Designing an antibody Fv against an endonuclease VII domain-containing protein

The target is an endonuclease VII domain-containing protein from Pseudonocardiaceae. Its site consists mainly of a helix and the cysteine-rich loop that follows it.

Target sequence: MSRERYHRTLADQRDRRYRSRYGISSEQVDLLRYEQGYCCAICGRAESDLTQGLVVDHCHITDTVRALLCTTCNAGIGQFQDSPDLLRAAVAYLARADELIATYESERDYE

Starting heavy-chain and light-chain variable domains: VH: EVQLQQSGPELVKPGASVKISCKASGYLDPYSQINWVKQSHGKNLEWIGLINLVNGNTRYNQKFKGKATLTVDKSSRTAYMELLSLTSEDSAVYYCARFGSLSTDGHVWGAGTTVTVSS VL: DIQMTQTTSSLSASLGDRVTISCRASQDIGNIVHWYQQKPDGTVNLLIFYKDKLQSGVPSRFSGSGSGTDYSLTISNLEQEDIATYFCQQFSSGSFTFGGGTKLEIK

Every structure and binding effect described here is a computational prediction, not a measurement. Numbering runs sequentially along each chain, without an antibody numbering scheme. Each variant is built on, and compared with, the best design so far.

Q: Would heavy-chain Q33N with light-chain G94S help or hurt the interaction with the target?

A: Help, greatly, in the prediction, and both changes are kept. In CDR-H1, Q33 hydrogen-bonds to the backbone of target Q36 and touches C39; the shorter N33 bonds to the backbone of target E35 and Q36. In CDR-L3, S94 rests against target Y38, where glycine has no steady contact. The binder also shifts, rearranging other contacts, so neither change can take the credit alone.

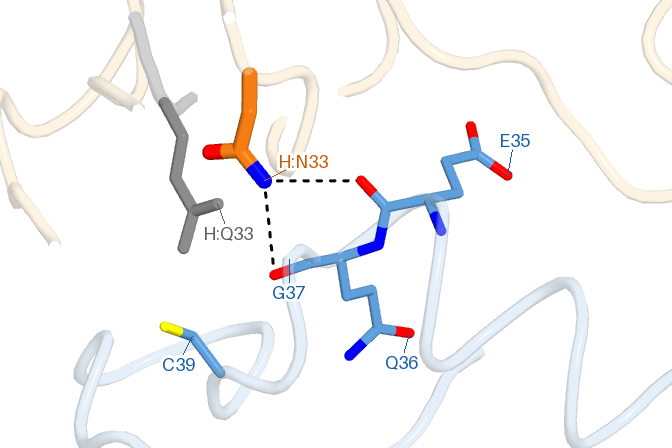
Heavy-chain Q33N is shown with the old side chain gray, the new one orange, and target E35, Q36, G37 and C39 blue. These views use one predicted model apiece and draw its polar contacts as dashes; the text goes by what most predictions agree on, which may be fewer bonds.

Q: What is the predicted binding consequence of heavy-chain N33P/N57D?

A: Decline. Proline touches target Q36 but cannot donate the hydrogen bonds that N33 makes. In CDR-H2, N57 bonds to the backbone of target C43 and lies against G44, whereas aspartate only grazes them. Both changes remove donors, which probably suits the target's exposed backbone poorly.

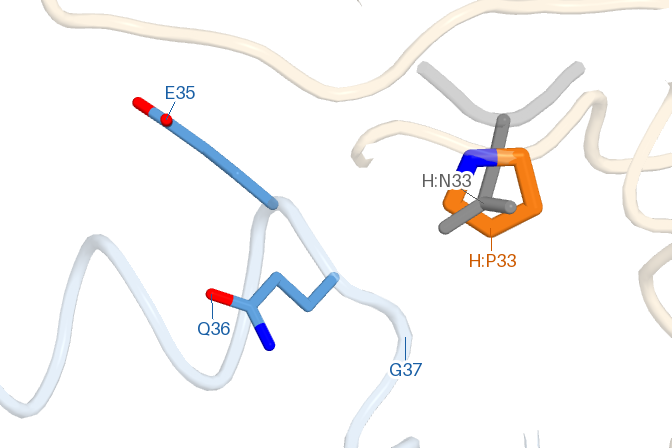
Heavy-chain N33P appears beside target E35, Q36 and G37.

Q: Characterise the effect of heavy-chain Y31S/N52F on binding.

A: Favourable: predicted binding improves, and both changes carry forward. In CDR-H1, serine trades tyrosine's broad contact with target E35, Q36, A41 and A67 for a hydrogen bond to the A41 backbone. In CDR-H2, phenylalanine replaces an unengaged asparagine and covers target C39 and G44. A flat ring plausibly suits the backbone that glycine leaves exposed, though its contribution is not isolated.

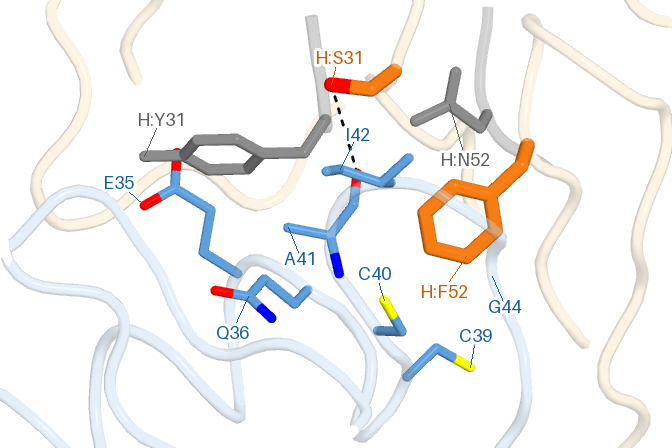
Heavy-chain Y31S/N52F is drawn with target residues including E35, Q36, C39, A41 and G44.

Q: Is heavy-chain L50M with light-chain S94G worth synthesizing for tighter binding?

A: No, it is predicted to bind far worse. In CDR-H2, methionine keeps leucine's contact with target G37 and adds C39, but the return to glycine removes serine's contact with target Y38. The binder shifts, and heavy-chain R59 loses its bond to the target G37 backbone. This fits a useful role for light-chain S94, although methionine may share the blame.

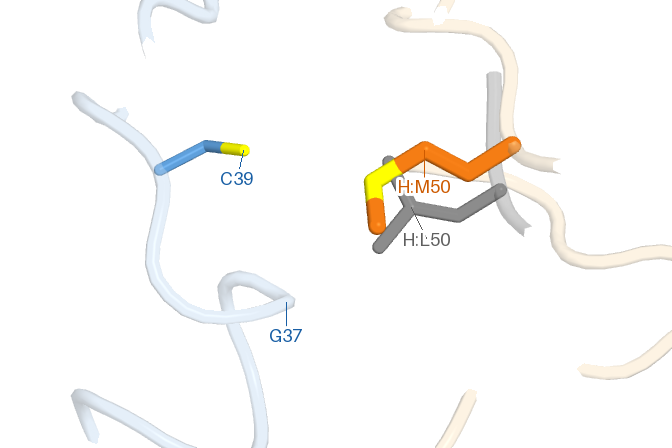
Heavy-chain L50M is shown near target G37 and C39.

Q: Would the binder bind better or worse after heavy-chain V54L/R59F?

A: Far worse, according to the prediction. In CDR-H2, R59 hydrogen-bonds to the backbone of target G37 and leans on C39; phenylalanine cannot make that bond and hardly reaches G37. V54 has only a glancing contact with target I42, which leucine loses, so removing the arginine seems the likelier cause.

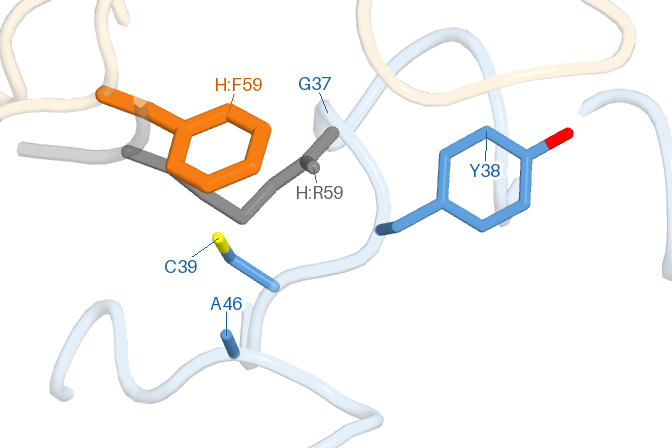
Heavy-chain R59F appears with target G37, Y38, C39 and A46.

Q: Say whether heavy-chain L102F with light-chain S93G raises binding.

A: It doesn't; it lowers predicted binding. In CDR-H3, phenylalanine retains leucine's contact with target L31, reaches Q28 and gains a backbone hydrogen bond to E35. Glycine, however, loses serine's faint touch on target Y38, and neighbouring light-chain S92 loses its backbone bond to that tyrosine. A more flexible CDR-L3 may outweigh the added contacts.

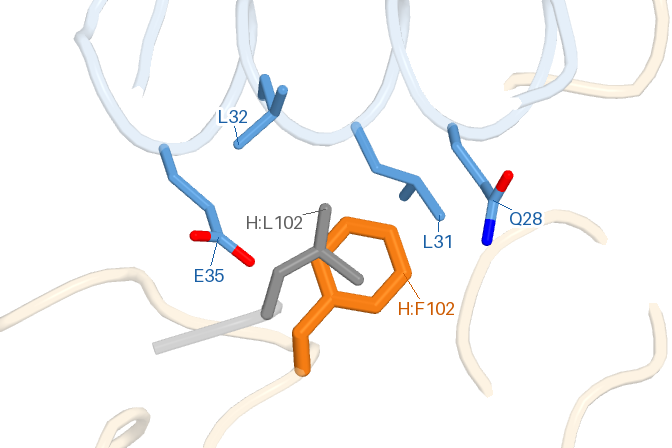
Heavy-chain L102F is drawn with target Q28, L31, L32 and E35.

Q: Would heavy-chain S101D help or hurt the interaction?

A: Neither, really, as modelled, so it is not kept. This CDR-H3 serine touches target L31, while aspartate sits at the edge of the like-charged target E35. That glutamate loses its salt bridge with heavy-chain R98 but gains a bond to the heavy-chain L102 backbone, which may compensate.

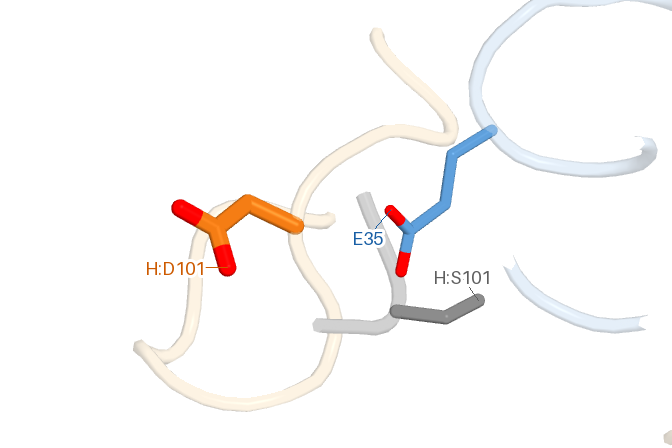
Heavy-chain S101D is shown near target E35, with the old binder laid onto the new pose.

Q: Briefly describe the binding consequence of light-chain F96T.

A: A large predicted decline. The CDR-L3 phenylalanine nestles against target Y34, G37 and Y38, while the small, polar threonine makes no lasting contact. Heavy-chain H107 and light-chain Q89 also lose their packing against target Y34. As the only change, it suggests that the ring anchors this aromatic patch.

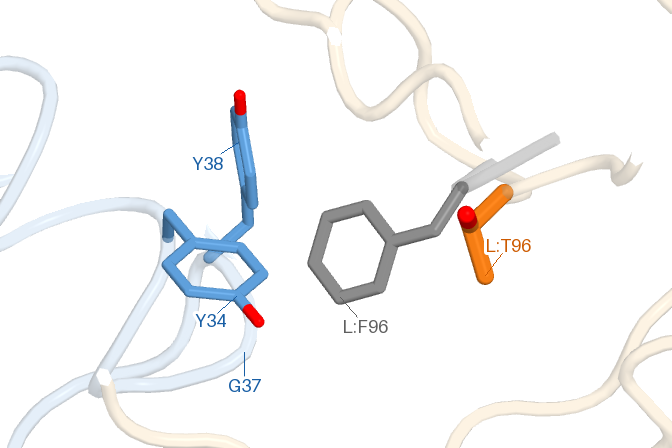
Light-chain F96T appears beside target Y34, G37 and Y38.

Q: Characterise the effect of heavy-chain L102Q with light-chain Y50F.

A: Strongly unfavourable: computed binding suffers badly. Polar glutamine gives up leucine's hydrophobic contact with target L31. In CDR-L2, phenylalanine still meets target D30 and L31 but, lacking the hydroxyl, loses tyrosine's hydrogen bond to D30 and its contact with E27. Either change could account for the drop.

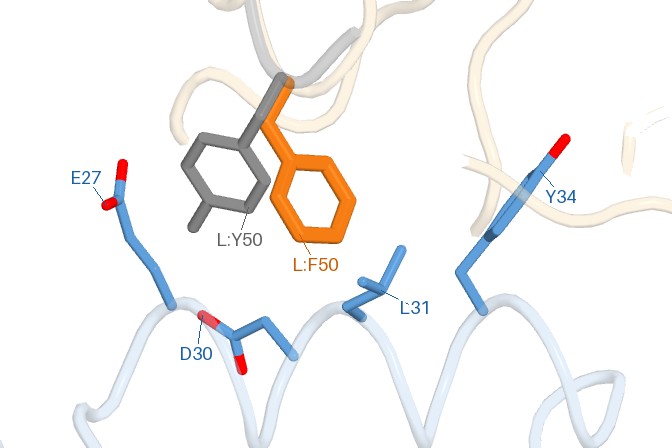
Light-chain Y50F is drawn with target E27, D30, L31 and Y34, with the old binder superimposed on the new pose.

Q: Is heavy-chain L50Q/F52Y worth making if the goal is tighter binding?

A: No, it is expected to bind worse. Glutamine only skims target G37, where leucine fits closely. Tyrosine keeps the ring's contact with target G44 but leaves C39 for I42 and C43, bonding to the I42 backbone. Meanwhile heavy-chain N33 and R98 lose their links to target E35. The new hydrogen bond apparently cannot repay these losses.

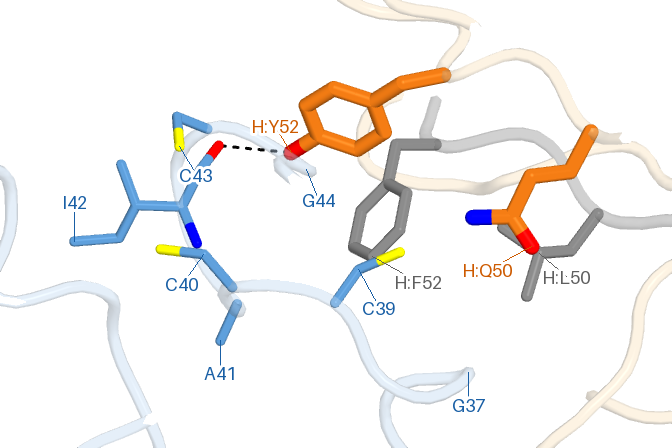
Heavy-chain L50Q/F52Y is shown along target G37 and C39 through G44.

Q: Would binding be better or worse after heavy-chain N55V?

A: Better, the prediction says, and the change is kept. The CDR-H2 asparagine hydrogen-bonds to the backbone of target C43, whereas valine merely brushes target I42, C43 and G44. The contacts do not explain the gain.

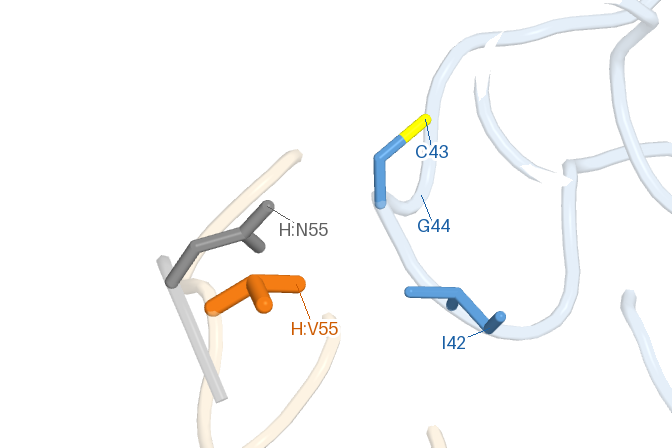
Heavy-chain N55V appears near target I42, C43 and G44.

Q: Say whether light-chain D52S raises binding.

A: It doesn't; predicted binding is flat, and aspartate stays. Neither residue at this CDR-L2 position steadily engages the target, which is probably why removing the charge matters little.

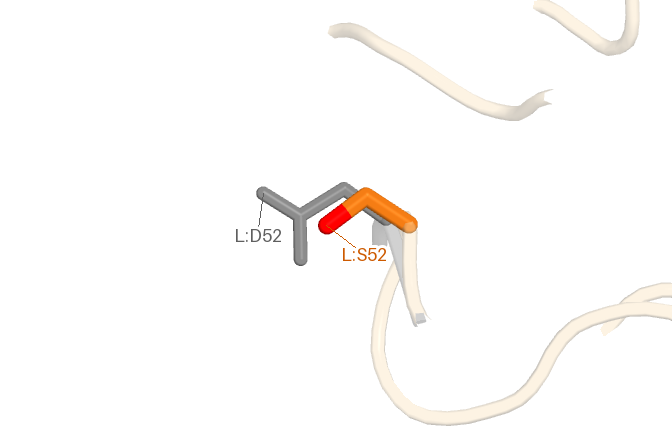
Light-chain D52S is shown with no target residue close enough to draw.

Q: Would heavy-chain N57R/F99W help or hurt?

A: Neither, in the prediction, so the pair is set aside. Arginine preserves asparagine's bond to the target C43 backbone and its contact with G44, while also reaching R45. In CDR-H3, tryptophan lies against target Y34 as phenylalanine does. Each replacement seems to do its predecessor's job.

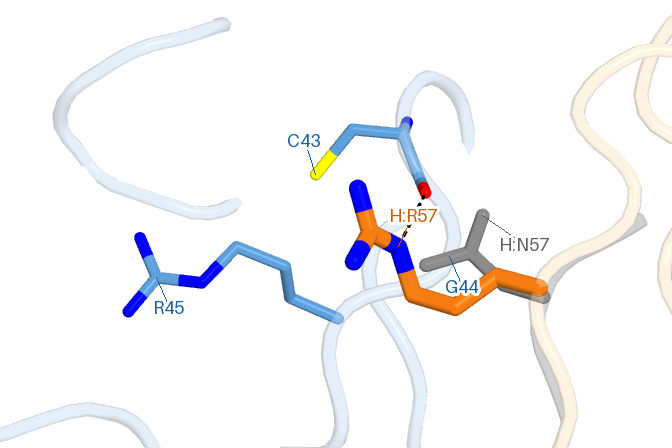
Heavy-chain N57R is drawn with target C43, G44 and R45.

Q: Sum up the binding consequence of heavy-chain V55Y with light-chain Y50L.

A: A steep predicted decline. Leucine keeps contact with target L31 but loses E27 and D30, hydrogen bond included. The new heavy-chain tyrosine settles along target I42 to G44 and bonds to the I42 backbone, yet heavy-chain F52 and N57 lose their packing against target G44. Crowding may contribute, though both variants that replace light-chain Y50 fare far worse, pointing to its hydroxyl.

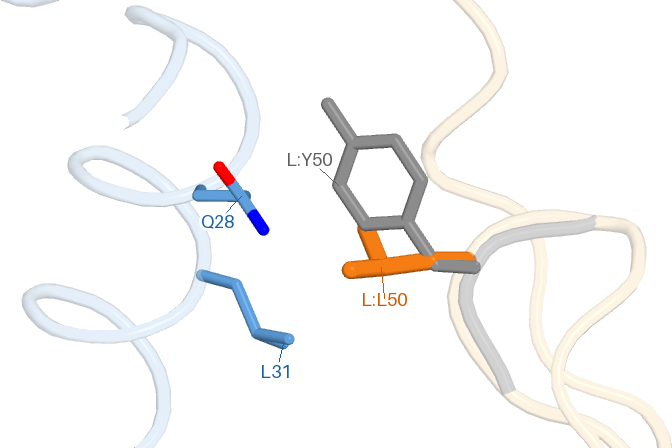
Light-chain Y50L appears with target Q28 and L31, with the old binder overlaid on the new pose.

Q: Characterise the effect of heavy-chain F99W/S101V on binding.

A: Neutral: modelled binding is about the same, and neither change is kept. Tryptophan again holds target Y34. Valine keeps serine's contact with target L31, adding Y34 and a backbone bond to E35. These gains may be offset as light-chain Q89 lets go of target Y34 and heavy-chain N57 loses its bond to target C43.

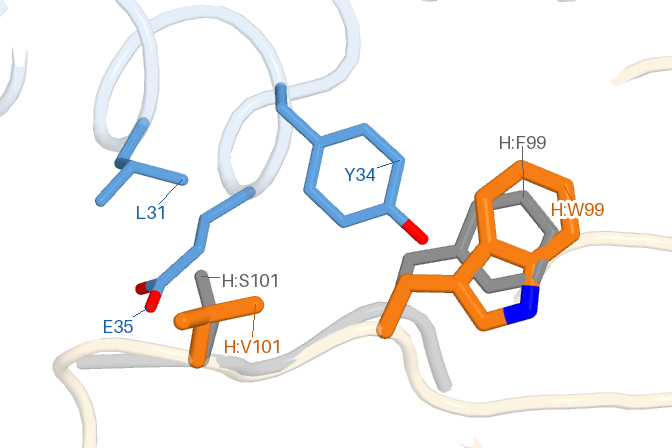
Heavy-chain F99W/S101V is shown beside target L31, Y34 and E35.

Q: Is heavy-chain L50V/G100L worth synthesizing for tighter binding?

A: No, predicted binding is worse. The shorter valine scarcely reaches target G37. In CDR-H3, glycine only grazes target E35; its leucine replacement meets target Y34, but heavy-chain H107 loses that contact. The added bulk may simply displace an existing partner.

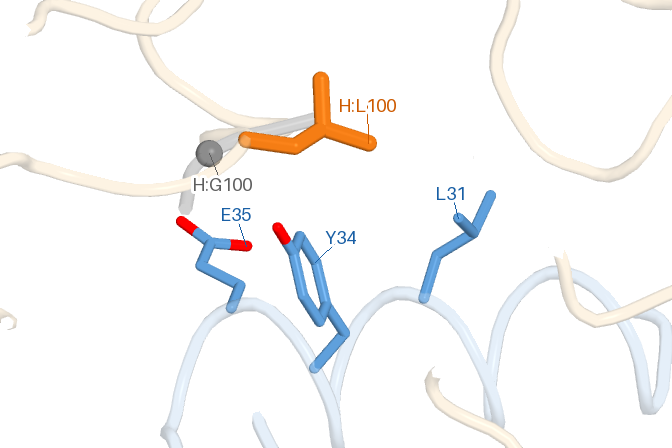
Heavy-chain G100L is drawn with target L31, Y34 and E35.

The best design overall carries heavy-chain Y31S/Q33N/N52F/N55V and light-chain G94S. It is predicted to bind far better than the start, with a confidently modelled interface.

Final sequence: VH: EVQLQQSGPELVKPGASVKISCKASGYLDPSSNINWVKQSHGKNLEWIGLIFLVVGNTRYNQKFKGKATLTVDKSSRTAYMELLSLTSEDSAVYYCARFGSLSTDGHVWGAGTTVTVSS VL: DIQMTQTTSSLSASLGDRVTISCRASQDIGNIVHWYQQKPDGTVNLLIFYKDKLQSGVPSRFSGSGSGTDYSLTISNLEQEDIATYFCQQFSSSSFTFGGGTKLEIK

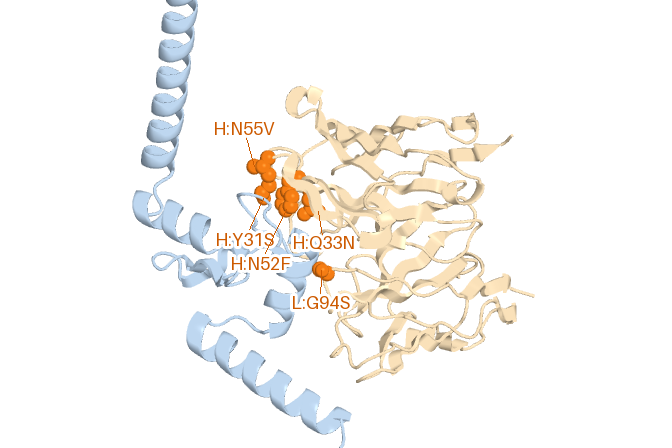
The whole final complex shows the target in pale blue, the binder in pale orange, and side chains that differ from the start as orange spheres.

Along the target's helix and adjoining Y38, the predictions favour aromatic and hydrophobic cover with polar contacts at its edge. The clearest case is light-chain F96 against target Y34, G37 and Y38, accompanied by serine at light-chain 94 and an aromatic ring at heavy-chain 99. Target L31 is covered by heavy-chain L102 and light-chain Y50, whose hydroxyl bonds to target D30, while light-chain K53 pairs with target E27.

From the helix end through the loop, the predictions favour hydrogen-bond donors facing the target's backbone: heavy-chain N33, R59, and asparagine or arginine at 57. Beside them they favour nonpolar heavy-chain L50, F52 and V55. They disfavour removing the donors, shrinking light-chain F96 or Y50, replacing heavy-chain L50, and placing glycine at light-chain 93 or 94, though most of this evidence comes from paired changes. Extra contacts alone do not promise better predicted binding, especially when existing ones are lost in exchange.